# Shaping a minibinder against a type I site-specific deoxyribonuclease

The target is a bacterial type I site-specific deoxyribonuclease, or possibly one domain of it. The site combines an exposed, glutamate-rich strand with a neighbouring patch of aromatic, aliphatic and proline side chains.

Target sequence: MVQFLQAKEVTLRNLINHFQLQFIEDKHFFGEWQQDLEAISEQEKELLDKIKTGYLNLLNYPPFLETSVRMTVLDPLLFIGNFYLFPFQIKAEESVEIITEEQDLIIKGRLDTLILKEQLWVMIIESKRVIYSVEVGLPQLLAYLMVNPHPNRPNYGMLTNGSEFLFVKLLWDGKPLYGTSRLFAMRNPGDLYEVLKILKHLCQLI

Starting binder, 73 residues: SLERLFRMRARIGDDAIVDIDRYSLGNHRLVVVTIYRPDPDDPGRWRIDKTRVYLDRREVHSPEELEARLREQ

Here is the predicted structure of the unmutated complex.
Amino acid sequence: MVQFLQAKEVTLRNLINHFQLQFIEDKHFFGEWQQDLEAISEQEKELLDKIKTGYLNLLNYPPFLETSVRMTVLDPLLFIGNFYLFPFQIKAEESVEIITEEQDLIIKGRLDTLILKEQLWVMIIESKRVIYSVEVGLPQLLAYLMVNPHPNRPNYGMLTNGSEFLFVKLLWDGKPLYGTSRLFAMRNPGDLYEVLKILKHLCQLI
Amino acid sequence: SLERLFRMRARIGDDAIVDIDRYSLGNHRLVVVTIYRPDPDDPGRWRIDKTRVYLDRREVHSPEELEARLREQ
Repeated sequence: MVQFLQAKEVTLRNLINHFQLQFIEDKHFFGEWQQDLEAISEQEKELLDKIKTGYLNLLNYPPFLETSVRMTVLDPLLFIGNFYLFPFQIKAEESVEIITEEQDLIIKGRLDTLILKEQLWVMIIESKRVIYSVEVGLPQLLAYLMVNPHPNRPNYGMLTNGSEFLFVKLLWDGKPLYGTSRLFAMRNPGDLYEVLKILKHLCQLI
Repeated sequence: SLERLFRMRARIGDDAIVDIDRYSLGNHRLVVVTIYRPDPDDPGRWRIDKTRVYLDRREVHSPEELEARLREQ
């Protein structure tokens, strides 16, 4: 019997049961989000400050939809980071269909944002509405990270709802292992700067 | 002996199909990744672009290398 799931309906329980997904709490598993981060320029900080100011203003005019999060927070962040420029390219809304023969499972979805460097997947980003926890997107993001064309190398992702940002690493070692960064928040001073530093760093490691 | 743990296929838009086969081989893990891309000379068909083999998370580039690494234990 084949089980069909939309990617947005996938749960951590599904991934644990079907793939033996395991959360790794050891800080050394995903140490690279804290290591060798390059400073960003004062110009970059000024632009990031505009993102924050805009975000805080738009909170006064609900609803703050997923499309609005992408347009006003995520896309400007990627622009400031030069992710639209060589050697990077971005694909949005790329369809994904995952089929597992032995588990009779089909998962269908669309990648919100995929960053590539010279045809290699370097970052998958999933955005959600401001009113949802970033955790809502975690199972969906993990499903996409599992089928990255480089399954035995670290695969990186980021979750955001515009207010919060969480980095995710997935690595196959017989089964899928994942870990996360700390939670970054728009309201915490300096956190958006750190988010840009980490994005740049992780996308250059591949 | 070689035992298949699971098989997964992902279709990624119109750009790629990725087959991931995971095996146990004694105390080792073997992963075979096959990447297909559209055949530019035959619309509607897919061709193999890359096949990669990993033994215990390290890429193996030939059958001879695989045999050599298995003998190291």

All structures and binding outcomes here are computed rather than measured.

The binder's first strand pairs with the target strand, making backbone hydrogen bonds to target Ser95, Glu97 and Ile99. Side chains across the binder's sheet cover the patch around target Phe19, Val147, Pro151 and Trp172. Each design makes one substitution in the best design so far, which is replaced only when a variant outranks it.

## Design 1: Serine in place of Asp15

Binder Asp15 forms a salt bridge with target Lys91 but also sits near the like charge of target Glu94. With serine here, predicted binding is on par with the starting design. Serine only grazes Glu94, so losing an attraction and a repulsion together may even out.

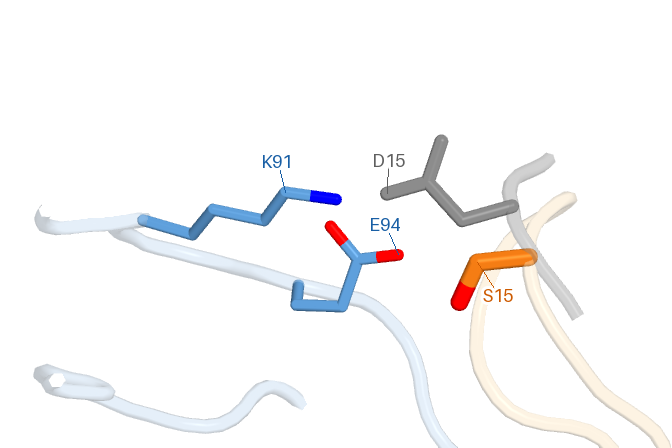
Serine (orange) in place of binder Asp15 (gray), with target Lys91 and Glu94 in blue. Dashes in these pictures mark polar contacts in a single prediction; some don't hold up in repeat predictions, and the text doesn't count them.

## Design 2: Tryptophan in place of Tyr54

Tyr54, on the binder's fourth strand, rests against target Asn152. Following the change to tryptophan, the binder is expected to bind less tightly. The complex cannot be modelled reliably, so poor accommodation of the larger ring is only a guess.

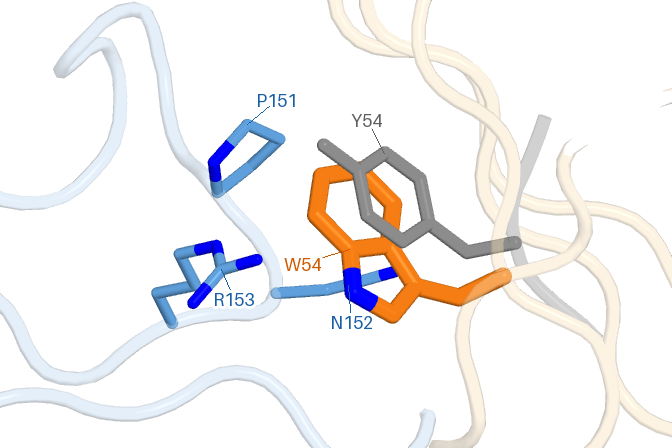
Tryptophan in place of Tyr54, laid onto the earlier pose, with target Pro151, Asn152 and Arg153.

## Design 3: Asparagine in place of Asp14

Asp14 lies in a binder loop, just brushing target Glu94. According to the model, asparagine leaves binding essentially unaffected. It makes no lasting target contact, suggesting the charge matters little. Elsewhere, binder Ile20 meets target Val147 while binder Met8 leaves target Trp172.

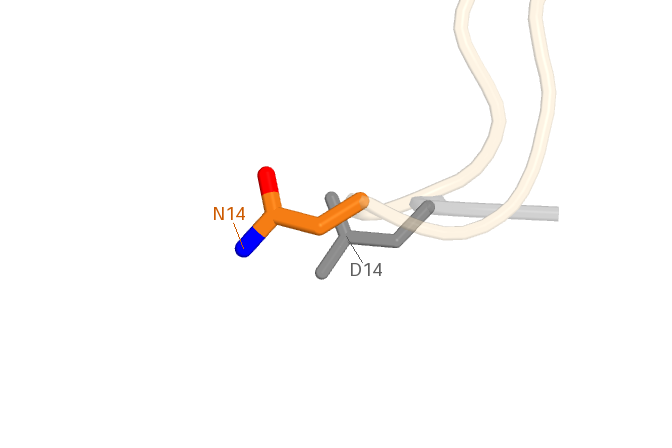
Asparagine in place of Asp14, with no target residue close enough to draw.

## Design 4: Glutamate in place of Phe6

Phe6, on the binder's first strand, lies against target Trp172. Glutamate makes the binder far inferior to the best design so far in predicted binding. No dependable pose emerges, but the substitution probably removes aromatic packing and puts a charge where shedding water is costly.

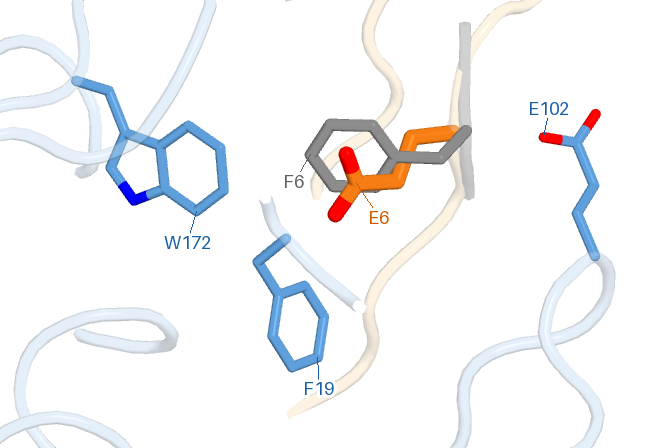
Glutamate in place of Phe6, laid onto the earlier pose, with target Phe19, Glu102 and Trp172.

## Design 5: Lysine in place of Arg22

Arg22, on the binder's second strand, also leans on target Trp172. With lysine, the binder is predicted to hold the target less tightly. Its placement is uncertain, but positive charge alone seems insufficient. Arginine's flat guanidinium group may suit the indole ring better than an amine does.

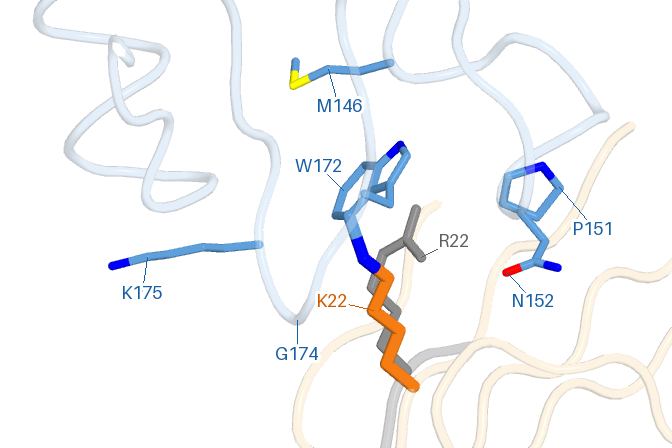
Lysine in place of Arg22, with target residues including Met146, Trp172 and Gly174.

## Design 6: Leucine in place of Ile35

Ile35, on the binder's third strand, only just reaches target Pro149. In the model, leucine leaves binding about the same. It has no steady target contact, as fits a peripheral position. Binder Arg7 gains packing against target Glu101, while binder Arg4 loses its salt bridge to target Glu102.

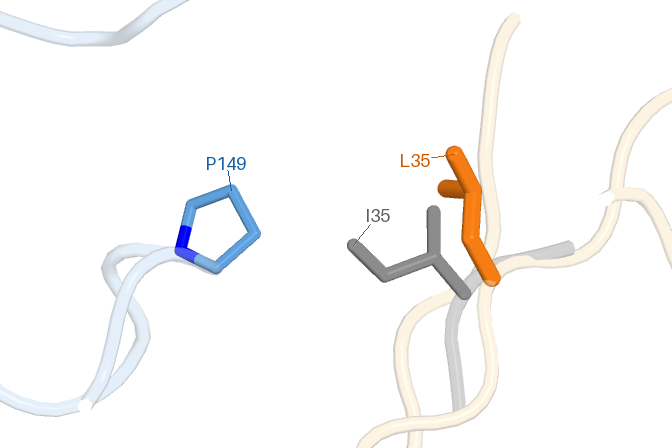
Leucine in place of Ile35, with target Pro149.

## Design 7: Asparagine in place of Arg29

Arg29, also on the third strand, grazes target Gly174. In predicted binding, asparagine makes the binder superior to the best design so far, and it is carried forward.

Asn29 lightly touches target Asp173 and Gly174. Binder Ile20 gains contact with target Val147, and binder Met8 loses target Ile98. A shorter, neutral residue may sit more easily beside this target loop, but these contacts do not clearly explain the gain.

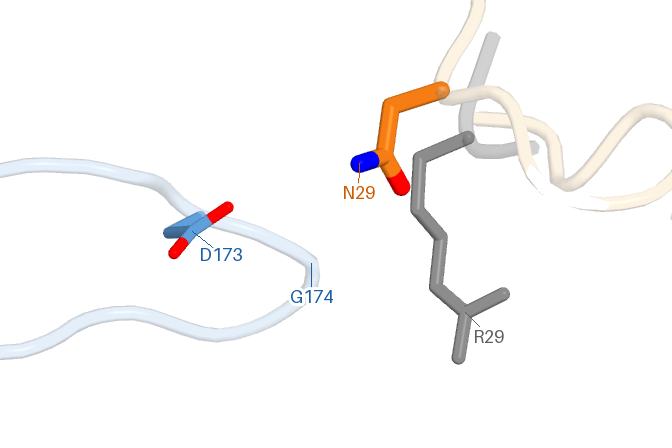
Asparagine in place of Arg29, with target Asp173 and Gly174.

## Design 8: Asparagine in place of Arg4

In the Asn29 design, binder Arg4 makes only glancing contact with target Glu101. Following the change to asparagine, binding is expected to weaken. The new residue brushes Glu101 too, so the contacts offer no explanation.

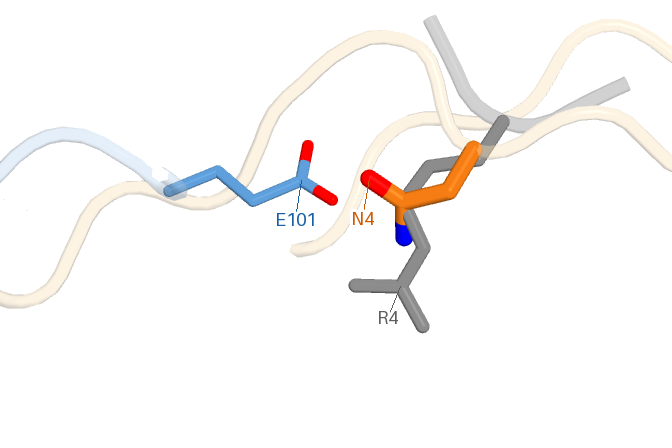
Asparagine in place of Arg4, with target Glu101.

## Design 9: Glycine in place of Arg57

Arg57 reaches from a binder loop to rest on target Leu171. According to the model, glycine decreases binding. The binder's position is left unresolved. Removing the side chain plausibly sacrifices that packing and may also loosen the loop.

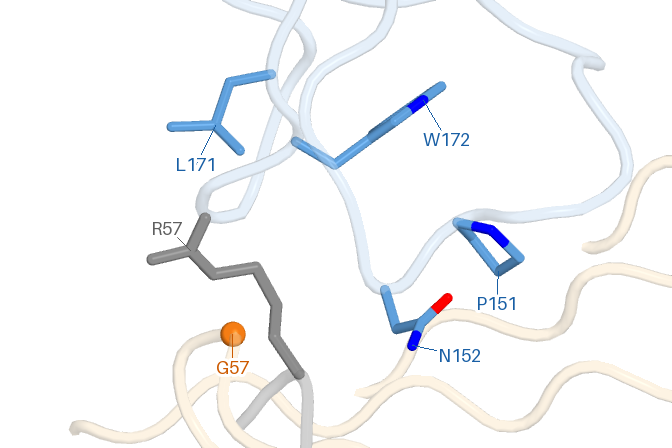
Glycine in place of Arg57, with target Pro151, Asn152, Leu171 and Trp172.

## Design 10: Proline in place of Arg4

Arg4, early in the binder's first strand, skims target Glu101. Proline leaves predicted binding level with the best design so far. It makes no persistent target contact, so the arginine seems dispensable in this background, and lost charge alone cannot explain the asparagine result.

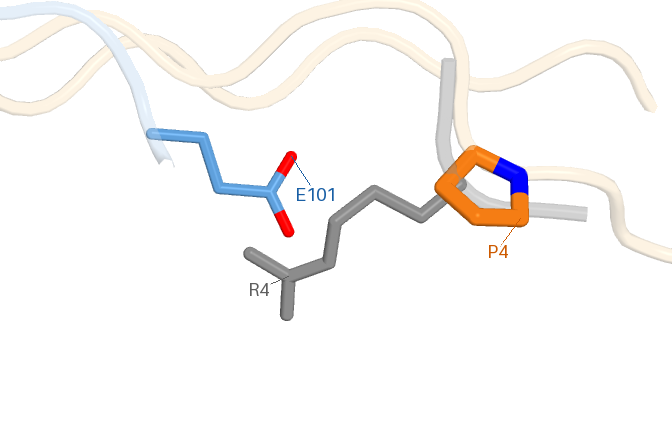
Proline in place of Arg4, with target Glu101.

## Design 11: Leucine in place of Val31

Val31, on the binder's third strand, sits against target Pro151. With leucine, the binder is predicted to bind less tightly.

Leu31 contacts target Trp172 instead, and binder Arg57 shifts from target Leu171 to Asp173. Binder Arg22 gains a hydrogen bond to the backbone of target Gly174, and binder Ile35 settles on target Pro149. The longer side chain may disturb the fit more than these additions repay.

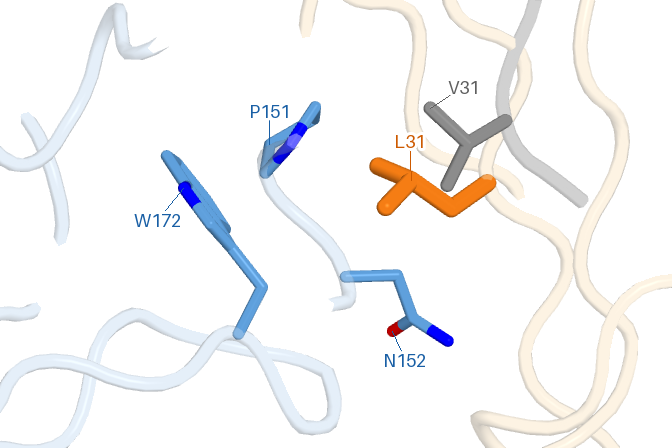
Leucine in place of Val31, with target Pro151, Asn152 and Trp172.

## Design 12: Valine in place of Arg22

Binder Arg22 lies against target Trp172. The model indicates that valine here reduces binding. Val22 touches target Trp172 and Gly174, but amid several shifts, binder Ile20 loses target Val147 and binder Val31 loses target Pro151. A short side chain may reach the tryptophan only at the expense of neighbouring packing.

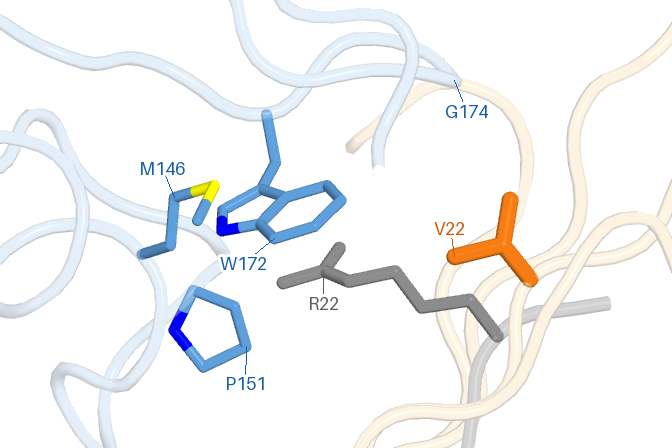
Valine in place of Arg22, with target Met146, Pro151, Trp172 and Gly174.

## Design 13: Valine in place of Arg7

Binder Arg7 lies alongside target Glu101, their backbones hydrogen bonded. In predicted binding, valine makes the binder far superior to the best design so far, and it is carried forward with Asn29.

Val7 keeps both the packing and the backbone bond. Binder Phe6 now reaches target Gln103, binder Met8 meets target Thr100, and binder Arg57 hydrogen bonds to the backbone of target Trp172. Beta-branched valine favours strand geometry, so it may steady the pairing and help seat the rest of the sheet.

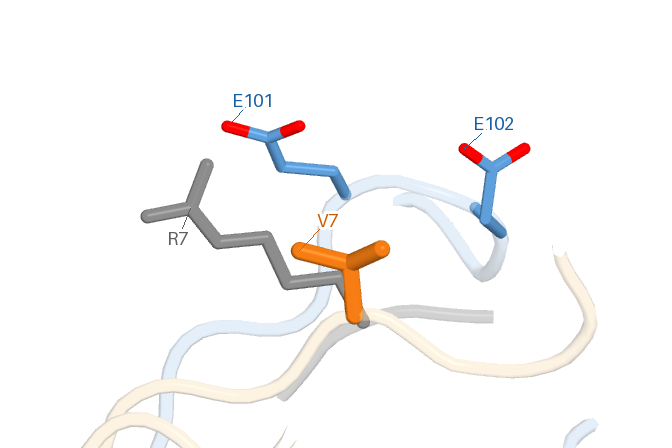
Valine in place of Arg7, with target Glu101 and Glu102.

## Design 14: Lysine in place of Arg9

Binder Arg9 pairs through its backbone with target Ile99. Following the change to lysine, the binder is expected to bind much less tightly.

The backbone bond survives, but binder Phe6 loses target Gln103, and binder Arg4 loses the salt bridge it makes to target Glu102 in the Val7 design. That end of the strand appears to shift, though the contacts do not show why.

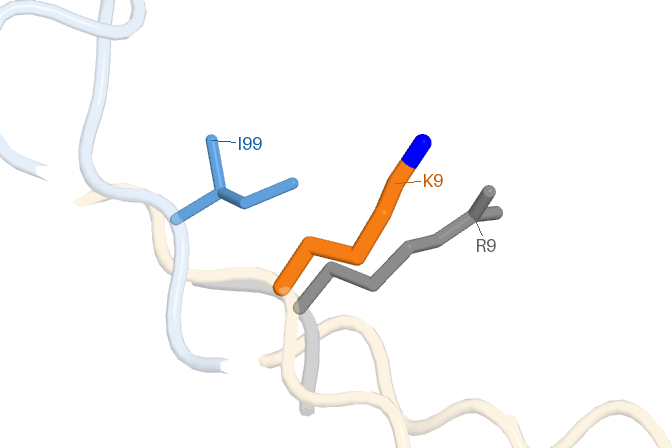
Lysine in place of Arg9, with target Ile99.

## Design 15: Serine in place of Asp14

Binder Asp14 still has only marginal contact with target Glu94. According to the model, serine leaves binding much as it was. It grazes the same glutamate, and together with the asparagine result this suggests a tolerant position.

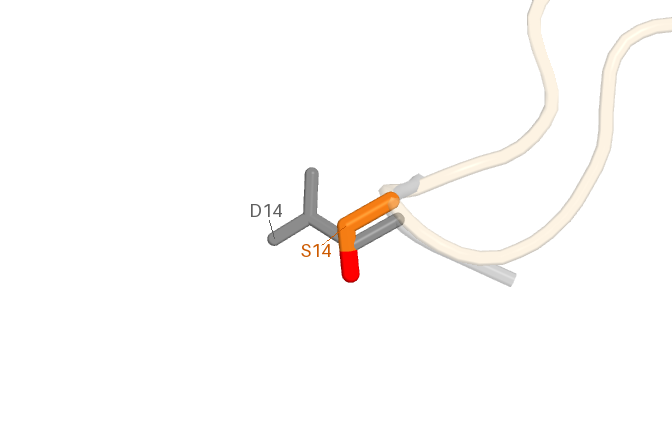
Serine in place of Asp14, with no target residue near enough to show.

## Design 16: Arginine in place of Phe6

Binder Phe6 now nestles among target Phe19, Gln103 and Trp172. Arginine puts predicted binding far below that of the best design so far.

Arg6 still touches both aromatic residues and hydrogen bonds to target Gln20 and the backbone of target His18. However, the Gln103 contact goes, and binder Arg57 loses target Asn152 and its bond to Trp172. Since both charges fare badly here, the patch probably prefers a nonpolar ring.

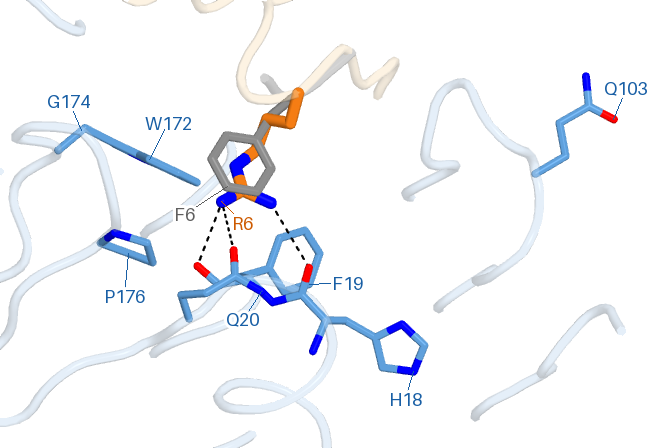
Arginine in place of Phe6, with target residues including His18, Phe19, Gln20, Gln103 and Trp172.

## Design 17: Phenylalanine in place of Arg22

Binder Arg22 continues to flank target Trp172. With phenylalanine, the binder is predicted to bind far less tightly.

The ring keeps that contact, but binder Phe6, Met8 and Ile12 lose target Gln103, Thr100 and Val96, respectively. With lysine and valine also falling short, the position seems to need arginine's combination of reach, flexibility and a flat, charged tip.

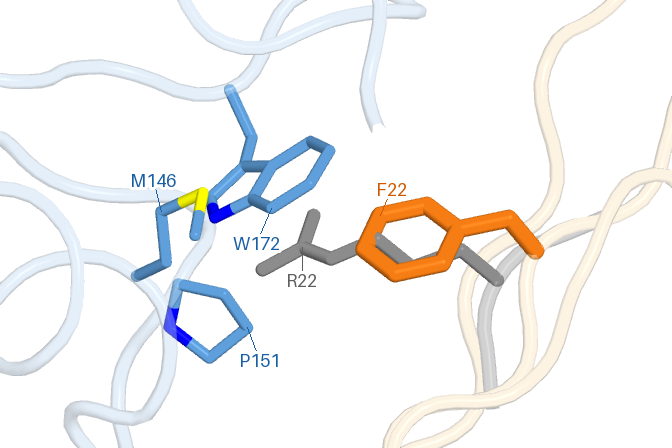
Phenylalanine in place of Arg22, with target Met146, Pro151 and Trp172.

## Design 18: Isoleucine in place of Arg57

Binder Arg57 now contacts target Asn152 and Leu171 and hydrogen bonds to the backbone of target Trp172. In the model, isoleucine sharply decreases binding. There is no trustworthy pose to inspect, but isoleucine, like glycine, lacks arginine's length and side-chain hydrogen bond donors, which may explain both losses.

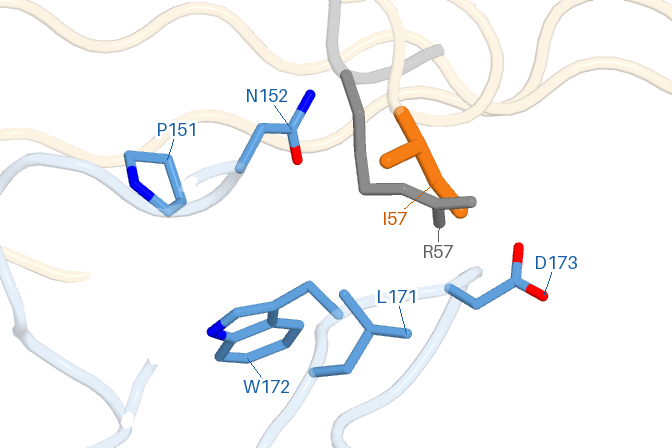
Isoleucine in place of Arg57, with target residues including Asn152, Leu171 and Trp172.

## What this target wants from a binder

The best design overall has valine in place of Arg7 and asparagine in place of Arg29. Its predicted binding is far better than the starting design's, and its interface is modelled with confidence.

Final sequence: SLERLFVMRARIGDDAIVDIDRYSLGNHNLVVVTIYRPDPDDPGRWRIDKTRVYLDRREVHSPEELEARLREQ

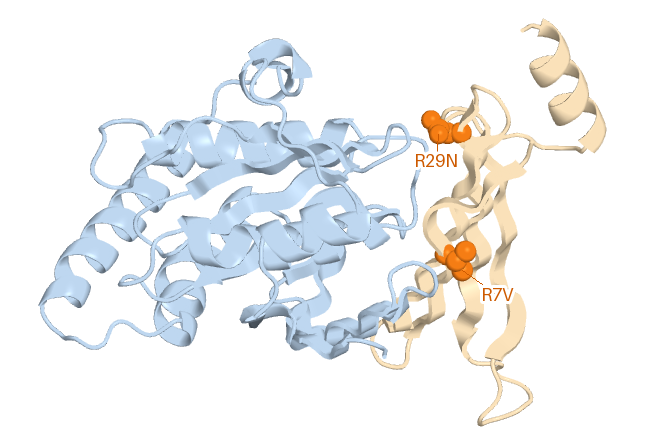
The final complex, with the target pale blue, the binder pale orange, and the substituted Val7 and Asn29 side chains as orange spheres.

The predictions favour a binder that pairs with the target's exposed strand, using the backbones of binder residues 7, 9, 11 and 13 against target Glu101, Ile99, Glu97 and Ser95. Valine is preferred to arginine at position 7 despite the acidic surroundings, while position 9 prefers arginine to lysine.

Around target Trp172, they favour an aromatic ring at binder position 6 and arginines at 22 and 57. Compact Val31 and Tyr54 suit the target's Pro151 and Asn152 loop, and neutral Asn29 suits the rim. Binder Met8, Ala10, Ile12, Val18, Ile20 and Val33 supply further nonpolar packing, although none is varied here.

Binder positions 14, 15 and 35 tolerate the substitutions tried, and position 4 accepts proline but not asparagine. The predictions argue against charge at 6, extra bulk at 31 or 54, and replacing the arginines at 9, 22 or 57.